# Design review: a nanobody against a DUF4406 domain-containing protein

The starting design was a 116-residue nanobody that met its target, a DUF4406 domain-containing protein, with all three CDR loops.

Target sequence: MKKRVYIAGPMTGLPQFNYPAFNAAAQRLRALGFEVENPAENPDPKCGTWLGYMRLAIRQLVTCDVVALLPGWRGSRGARIERWLAGMLGFTVVLESAIQHGPEVFNG

Starting nanobody: QLQLVESGGGLVQAGGSMRLSCAASGSVFDLMFGWHRQAPGKQRELVAAIMDEETYYDDSVKGRFTISRDNTKNTVYLQMNSLKVEDTAVYYCARMYRKNIELSYWGQGTQVTVSS

The predicted pose of the binder on its target:
């Protein structure tokens, strides 16, 4: 059974909203066999507000089983919220770099 | 539609300071704003951005420029210190989006000229 992974990490404070790091992580995890929800692939919300981006991201997050954290996540309020929520909802929360094997051997 | 008016530009000596203001016609709370600049013959470049608690600075201005906002005045600022001749440009305030930056609303710009 495939696991669904949400990628969380800092965006605004980094060049290109850190999209290259998000997209590289998504590519790597998909190659391992995961289904991936990558917020860097999201369209802009109609309102264009920080809360609008967060609500879209949380909709994706709640469909997942795993949160994969990118470097620098502690410095991002959005990533901290996602990490906290995932913990409260019983997700597996790990550093993205710690995921070395596909979903068939990954235990949450 | 949000309207943006920049002010505060002008002529300044190298090493000097200047503060640009961007007055918005509505709330600036929870929106992303950026200051961009375009020097003659160059492409427009993002200089600084702010959304929520986070700020971004281009390496060329880091440590010298500070972006901030005052939600009660619906205004975004760019404090520019230790100005260099290469900072000479038209500076634009923009309401930004992550994906579709071309949908950003731009002010008309304010000229900053740094003389040696």
């Amino acid at each position: 059974m495939k696991k669904r992974v949400y990628i969380a990490g800092p965006m605004t404070g980094l060049p290109q909203f850190n999209y290259p790091a998000f997209n590289a992580a998504a590519q790597r995890l998909r190659a391992l066999g995961f289904e991936v929800e990558n917020p860097a692939e999201n369209p802009d919300p109609k309102c264009g507000t920080w809360l609008g981006y967060m609500r879209l991201a949380i909709r994706q997050l709640v469909t997942c089983d795993v949160v994969a954290l990118l470097p620098g996540w502690r410095g991002s309020r959005g990533a901290r919220i996602e990490r906290w929520l995932a913990g409260m909802l019983g997700f597996t929360v790990v550093l993205e770099s710690a995921i070395q094997h596909g979903p068939e051997v990954f235990n949450g | 539609q949000l309207q943006l008016v920049e002010s505060g530009g002008g002529l300044v000596q190298a090493g000097g300071s200047m503060r640009l203001s961007c007055a918005a016609s509505g709330s600036v709370f929870d929106l992303m704003f950026g200051w961009h600049r375009q020097a003659p013959g160059k492409q427009r470049e993002l200089v600084a951005a702010i959304m929520d608690e986070e700020t971004y600075y281009d390496d060329s201005v880091k440590g010298r420029f500070t972006i901030s906002r005052d939600n009660t005045k619906n205004t975004v600022y760019l404090q520019m210190n230790s100005l260099k001749v290469e900072d000479t440009a038209v500076y634009y305030c923009a309401r930004m989006y992550r994906k579709n930056i071309e949908l950003s609303y731009w002010g008309q710009g304010t000229q900053v000229t740094v003389s040696s």

CDR1 lay against target F17, T49 and W50. CDR2 covered the target's T12–P15 loop, W50 and Y53, and formed salt bridges with target R77. CDR3 gathered around target D44 and reached the aromatic residues F17, Y19 and Y53.

Numbering is sequential along each chain and follows no antibody scheme. All structures and binding effects were computed, and none was measured. Each mutant was built on and compared with the reference, the best design up to that point.

## Y56->F

Y56->F in CDR2 left the ranking about the same, so the starting design stayed the reference. Phenylalanine rested on target G13, L14 and P15 as tyrosine had, suggesting that the hydroxyl added little. Binder E54 also picked up a hydrogen bond to target S76.

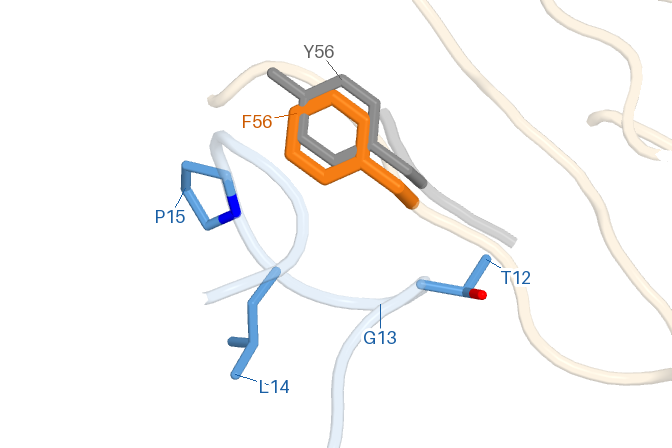
Y56->F, with the old side chain in gray, the new one in orange and target T12, G13, L14 and P15 in blue. These views use one predicted model apiece and draw its polar contacts as dashes; the description keeps to bonds found in a majority of the models.

## D30->W

Computed binding held roughly steady with D30->W in CDR1, which was not kept. Tryptophan preserved the contacts with target T49 and W50, including the backbone-to-backbone hydrogen bond with W50. It lost aspartate's hydrogen bond to the target L51 backbone but leaned against L51 instead, perhaps an even trade.

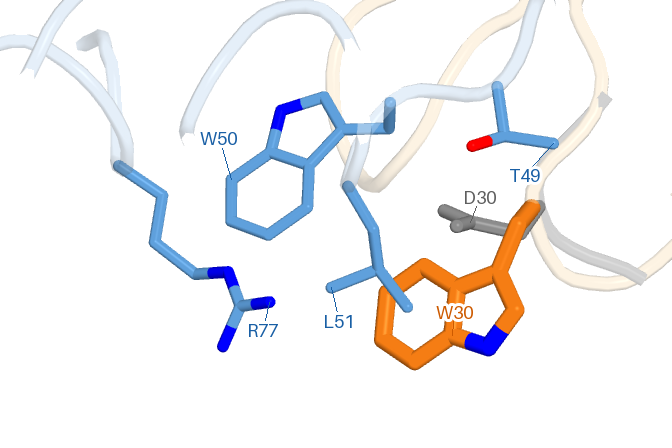
D30->W beside target T49, W50 and L51.

## D52->K and Y56->R

The CDR2 mutant combining D52->K and Y56->R ranked worse and was dropped. It could not be placed reliably on the target. Binder D52 had formed a salt bridge with target R77, which lysine might repel, but losing the ring at binder position 56 may also have mattered.

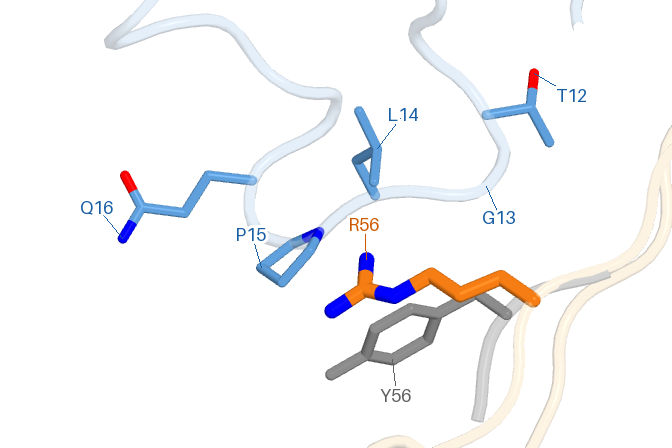
Y56->R beside the target stretch from T12 to Q16.

## D30->H

D30->H was predicted to bind far worse and was rejected. Its pose was uncertain. Losing the hydrogen bond to target L51 seems an insufficient explanation, since tryptophan had given up that bond at little cost.

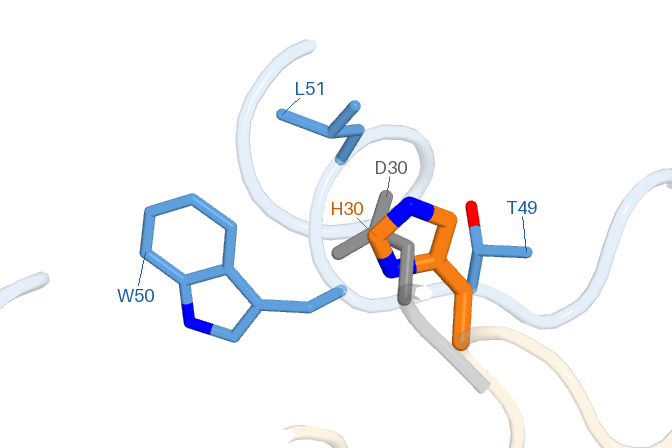
D30->H with target T49, W50 and L51.

## D30->M

The modelled interface deteriorated with D30->M, so aspartate stayed. No dependable pose emerged, and the contacts do not explain why this spot beside target T49 and W50 tolerated tryptophan but neither methionine nor histidine.

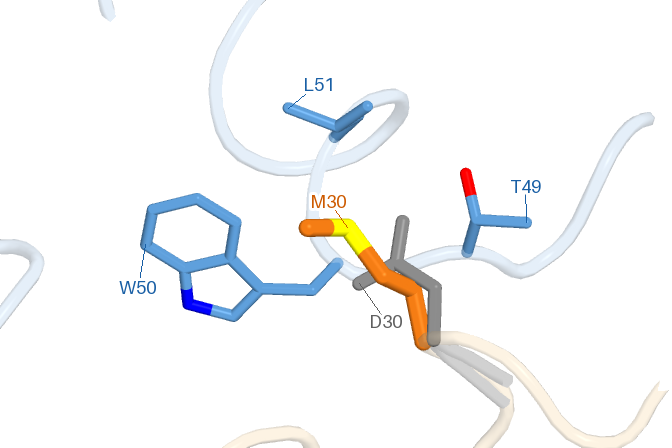
D30->M near target T49, W50 and L51.

## E54->Y

Computed binding went down sharply with E54->Y in CDR2, and the mutant was discarded. Glutamate had hydrogen-bonded to the backbone of target T12 and G13. A bulky, neutral ring probably could not replace that carboxylate, though the mutant's placement was too uncertain to tell.

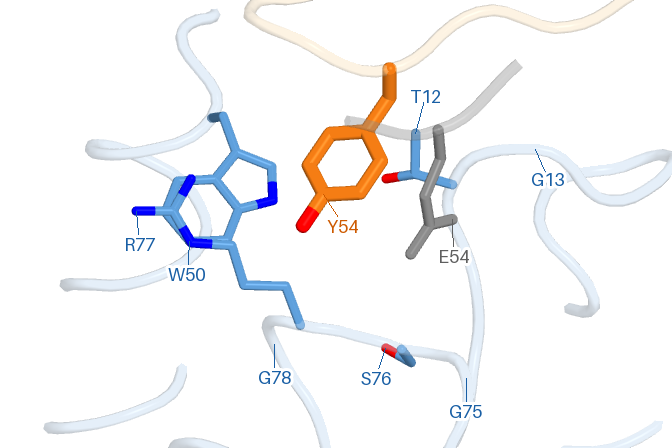
E54->Y among target T12, G13, S76 and R77.

## M51->I

M51->I in CDR2 ranked far worse and was set aside. Methionine had nestled against target W50 and Y53, whereas the mutant had no well-defined pose. A flexible, unbranched side chain may fit those rings better than one that branches near the backbone.

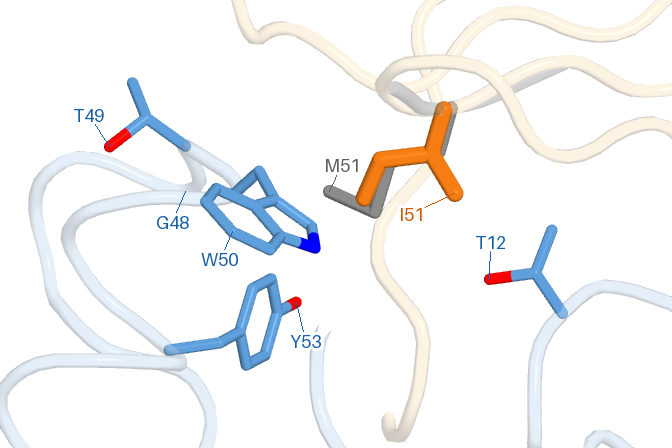
M51->I facing target T49, W50 and Y53.

## R98->W

R98->W in CDR3 was expected to reduce affinity and was not adopted. Arginine had lain against target M11, F17 and Y53 while its backbone hydrogen-bonded to D44 and Y53. Tryptophan may have been too bulky there, although no trustworthy pose showed this.

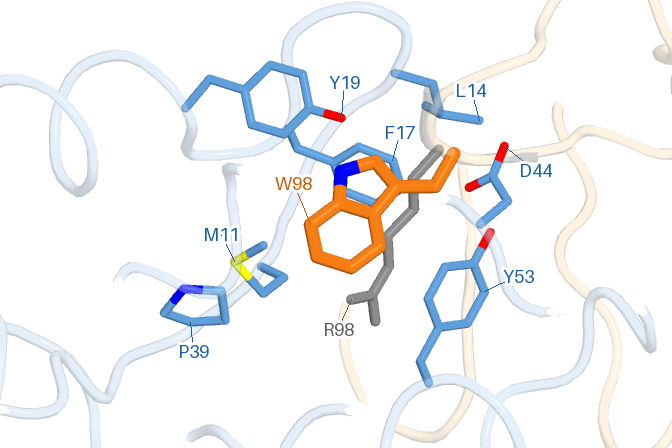
R98->W amid target M11, F17, Y19, D44 and Y53.

## M51->V

With M51->V the modelled interface deteriorated severely, leaving the reference unchanged. The binding geometry was again unresolved. Valine branches like isoleucine and is shorter still, which supports the idea that target W50 and Y53 favored methionine's reach and flexibility.

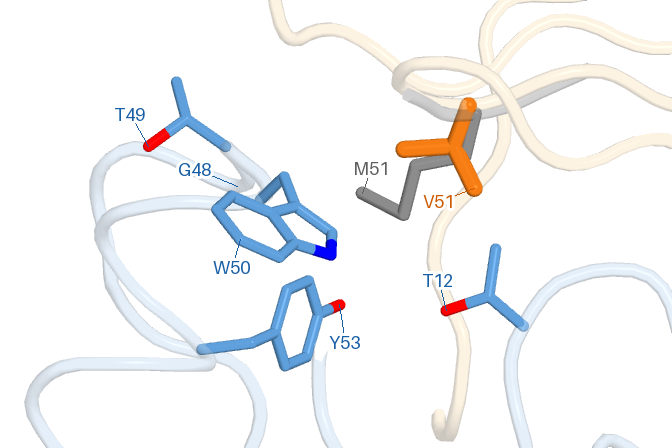
M51->V facing target T49, W50 and Y53.

## R98->F

R98->F ranked better and became the reference. Phenylalanine retained the backbone hydrogen bonds and the contacts with target M11, F17 and Y53, and it added T12. Binder L31 and M51 also came against target T49. A single ring plausibly suited this largely nonpolar pocket better than charged arginine or the larger tryptophan.

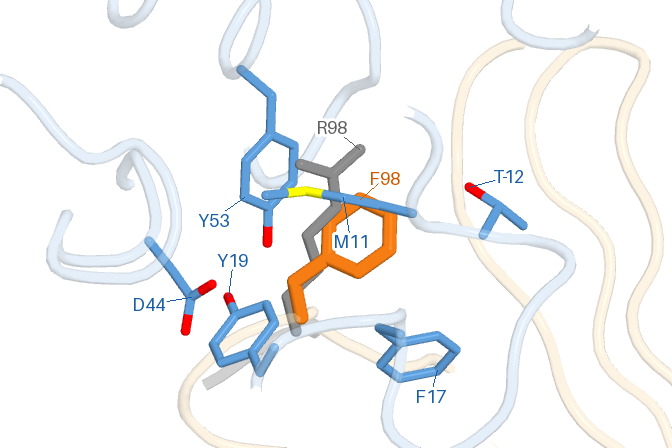
R98->F amid target M11, T12, F17, Y19, D44 and Y53.

## L31->Y

Computed binding went up with L31->Y in CDR1, which joined F98 in the reference. Leucine had touched only target T49, while tyrosine spanned G48 as well, perhaps because a flat ring lies well over glycine's exposed backbone. Elsewhere, binder L46 met target F17, and binder K99 and N100 gained hydrogen bonds to the target's E41 backbone and D44, respectively. Binder R95 lost its bond to target C47.

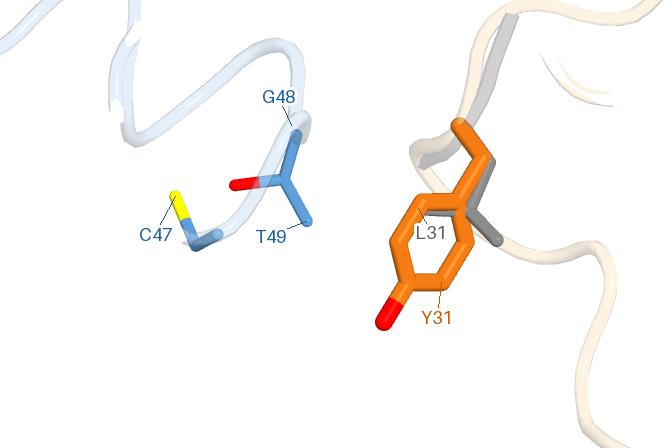
L31->Y beside target C47, G48 and T49.

## Y31->K and M51->Y

Together, Y31->K and M51->Y were predicted to bind far worse, and neither was kept. The mutant, which lacked a reliable pose, gave up both the ring over target G48 and T49 and the methionine against W50 and Y53. Their separate costs could not be assigned.

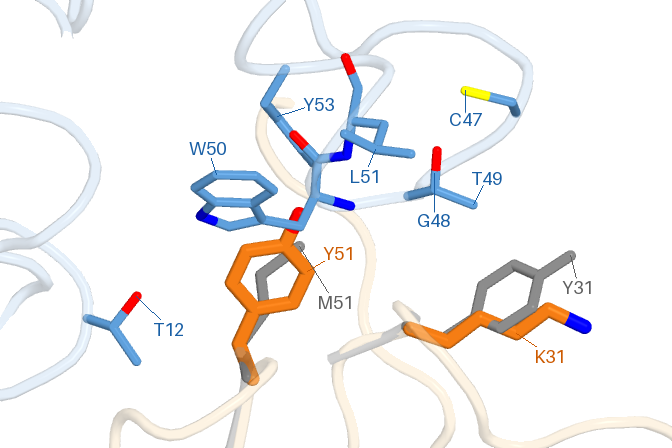
M51->Y and Y31->K laid onto the earlier design's pose, near target G48, T49, W50 and Y53.

## D52->P and F98->L

Pairing D52->P with F98->L ranked worse, so the reference stood. Proline still touched target W50 but could not form the salt bridge with R77. Leucine held on to target F17 and Y53 but lost T12, and binder D30 lost its hydrogen bond to target L51. Either mutation could have been responsible.

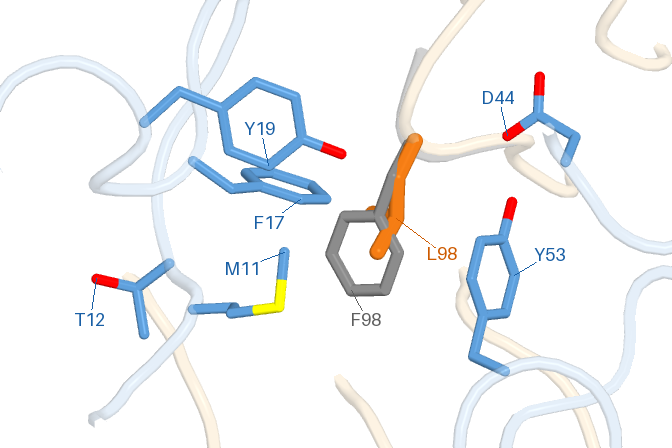
F98->L amid target T12, F17, Y19, D44 and Y53.

## N100->K

N100->K in CDR3 was expected to reduce affinity and was dropped. The backbone hydrogen bond to target D44 survived, but the side-chain bond disappeared, and lysine formed no salt bridge in its place. A short, well-placed hydrogen-bond donor apparently served better than an opposite charge.

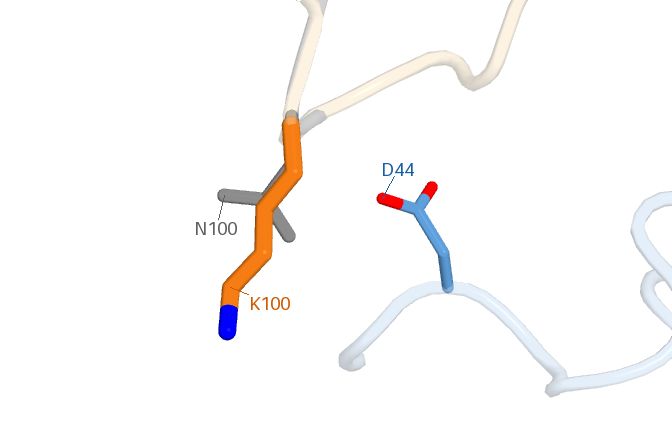
N100->K next to target D44.

## M32->L and Y97->F

The modelled interface improved with M32->L in CDR1 and Y97->F in CDR3, and both entered the reference. Each kept its predecessor's target partners: F17 for leucine, and D44 and G48 for phenylalanine. The gains appeared nearby, where binder A49 reached target F17 and binder F98 and K99 reached target Y19. The loops may have settled more snugly, but neither mutation was tested alone.

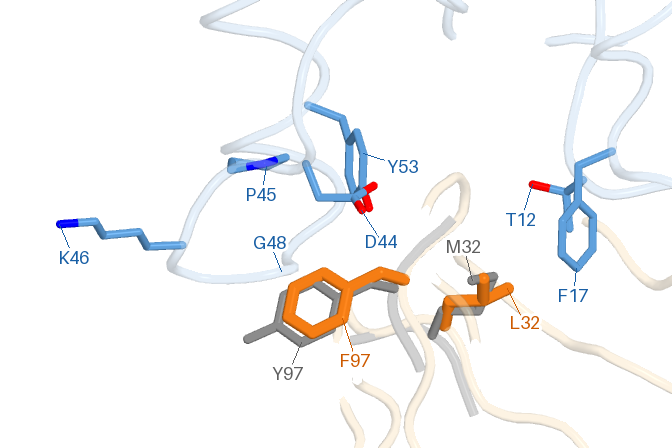
Y97->F and M32->L with target F17, D44, G48 and Y53.

## T55->L and F97->K

Computed binding went down with T55->L and F97->K, and the pair was discarded. Binder position 55 in CDR2 only grazed target G13 before and after. Lysine stayed against target D44 but lost G48, while binder A49, M51 and K99 lost contact with target F17, T49 and Y19, respectively. Removing the ring seems the likelier cause, though it was not isolated.

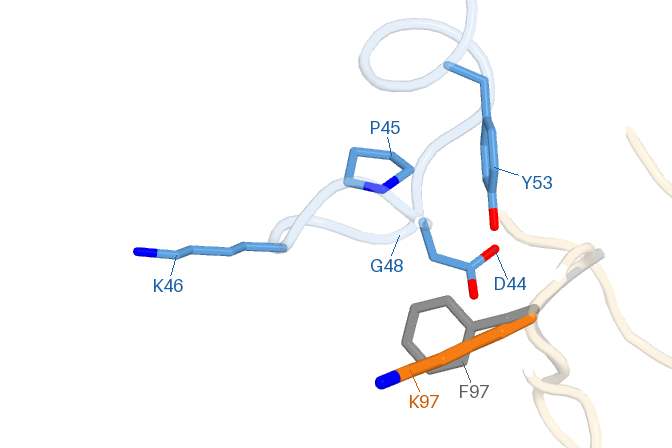
F97->K beside target D44, P45, K46 and G48.

## M51->Q and Y56->S

The mutant carrying M51->Q and Y56->S ranked far worse and was rejected. Glutamine kept target W50 but lost T49 and Y53, and serine touched target T12 instead of G13, L14 and P15. Both mutations removed nonpolar surface, so both may have contributed.

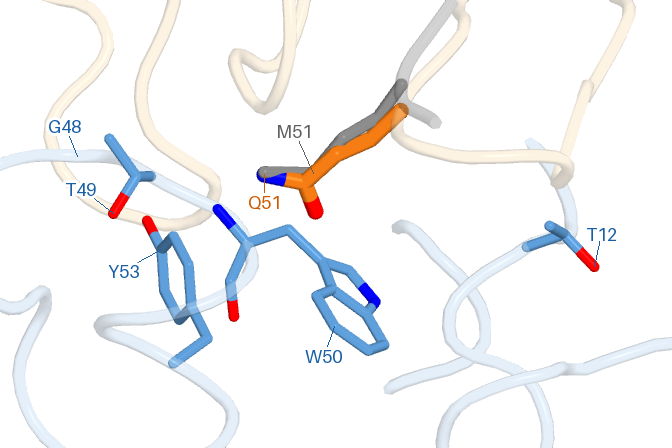
M51->Q facing target T49, W50 and Y53.

## The final design: L31->Y, M32->L, Y97->F and R98->F

The best design overall carried these four mutations. It ranked far better than the starting design, and its interface was predicted with confidence.

Final nanobody: QLQLVESGGGLVQAGGSMRLSCAASGSVFDYLFGWHRQAPGKQRELVAAIMDEETYYDDSVKGRFTISRDNTKNTVYLQMNSLKVEDTAVYYCARMFFKNIELSYWGQGTQVTVSS

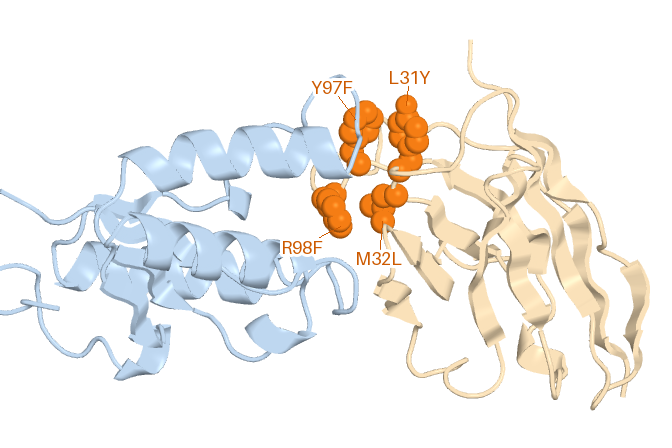
The final complex, with the target in pale blue, the binder in pale orange and the side chains that differ from the start as orange spheres.

## What this target wants from a binder

The predictions favored phenylalanine at binder position 98, against target T12, F17, Y19 and Y53, and tyrosine at 31, over target G48 and T49. Binder L32 and F97 were favored as a pair. Methionine at 51, against target W50 and Y53, appeared especially important, since every mutant that replaced it ranked far worse. At binder position 56, either tyrosine or phenylalanine suited the target's G13–P15 stretch.

Around these contacts, the predictions favored keeping the binder's polar anchors: D52 for its salt bridge with target R77, E54 for hydrogen bonding to the target backbone, and N100 and the CDR3 backbone for target D44. Binder position 30 accepted aspartate or tryptophan, but not histidine or methionine.

The predictions disfavored branched side chains at binder position 51, tryptophan at 98 and tyrosine at 54. Every mutant that introduced lysine also ranked worse, even beside the acidic target D44, although only N100->K tested that change alone.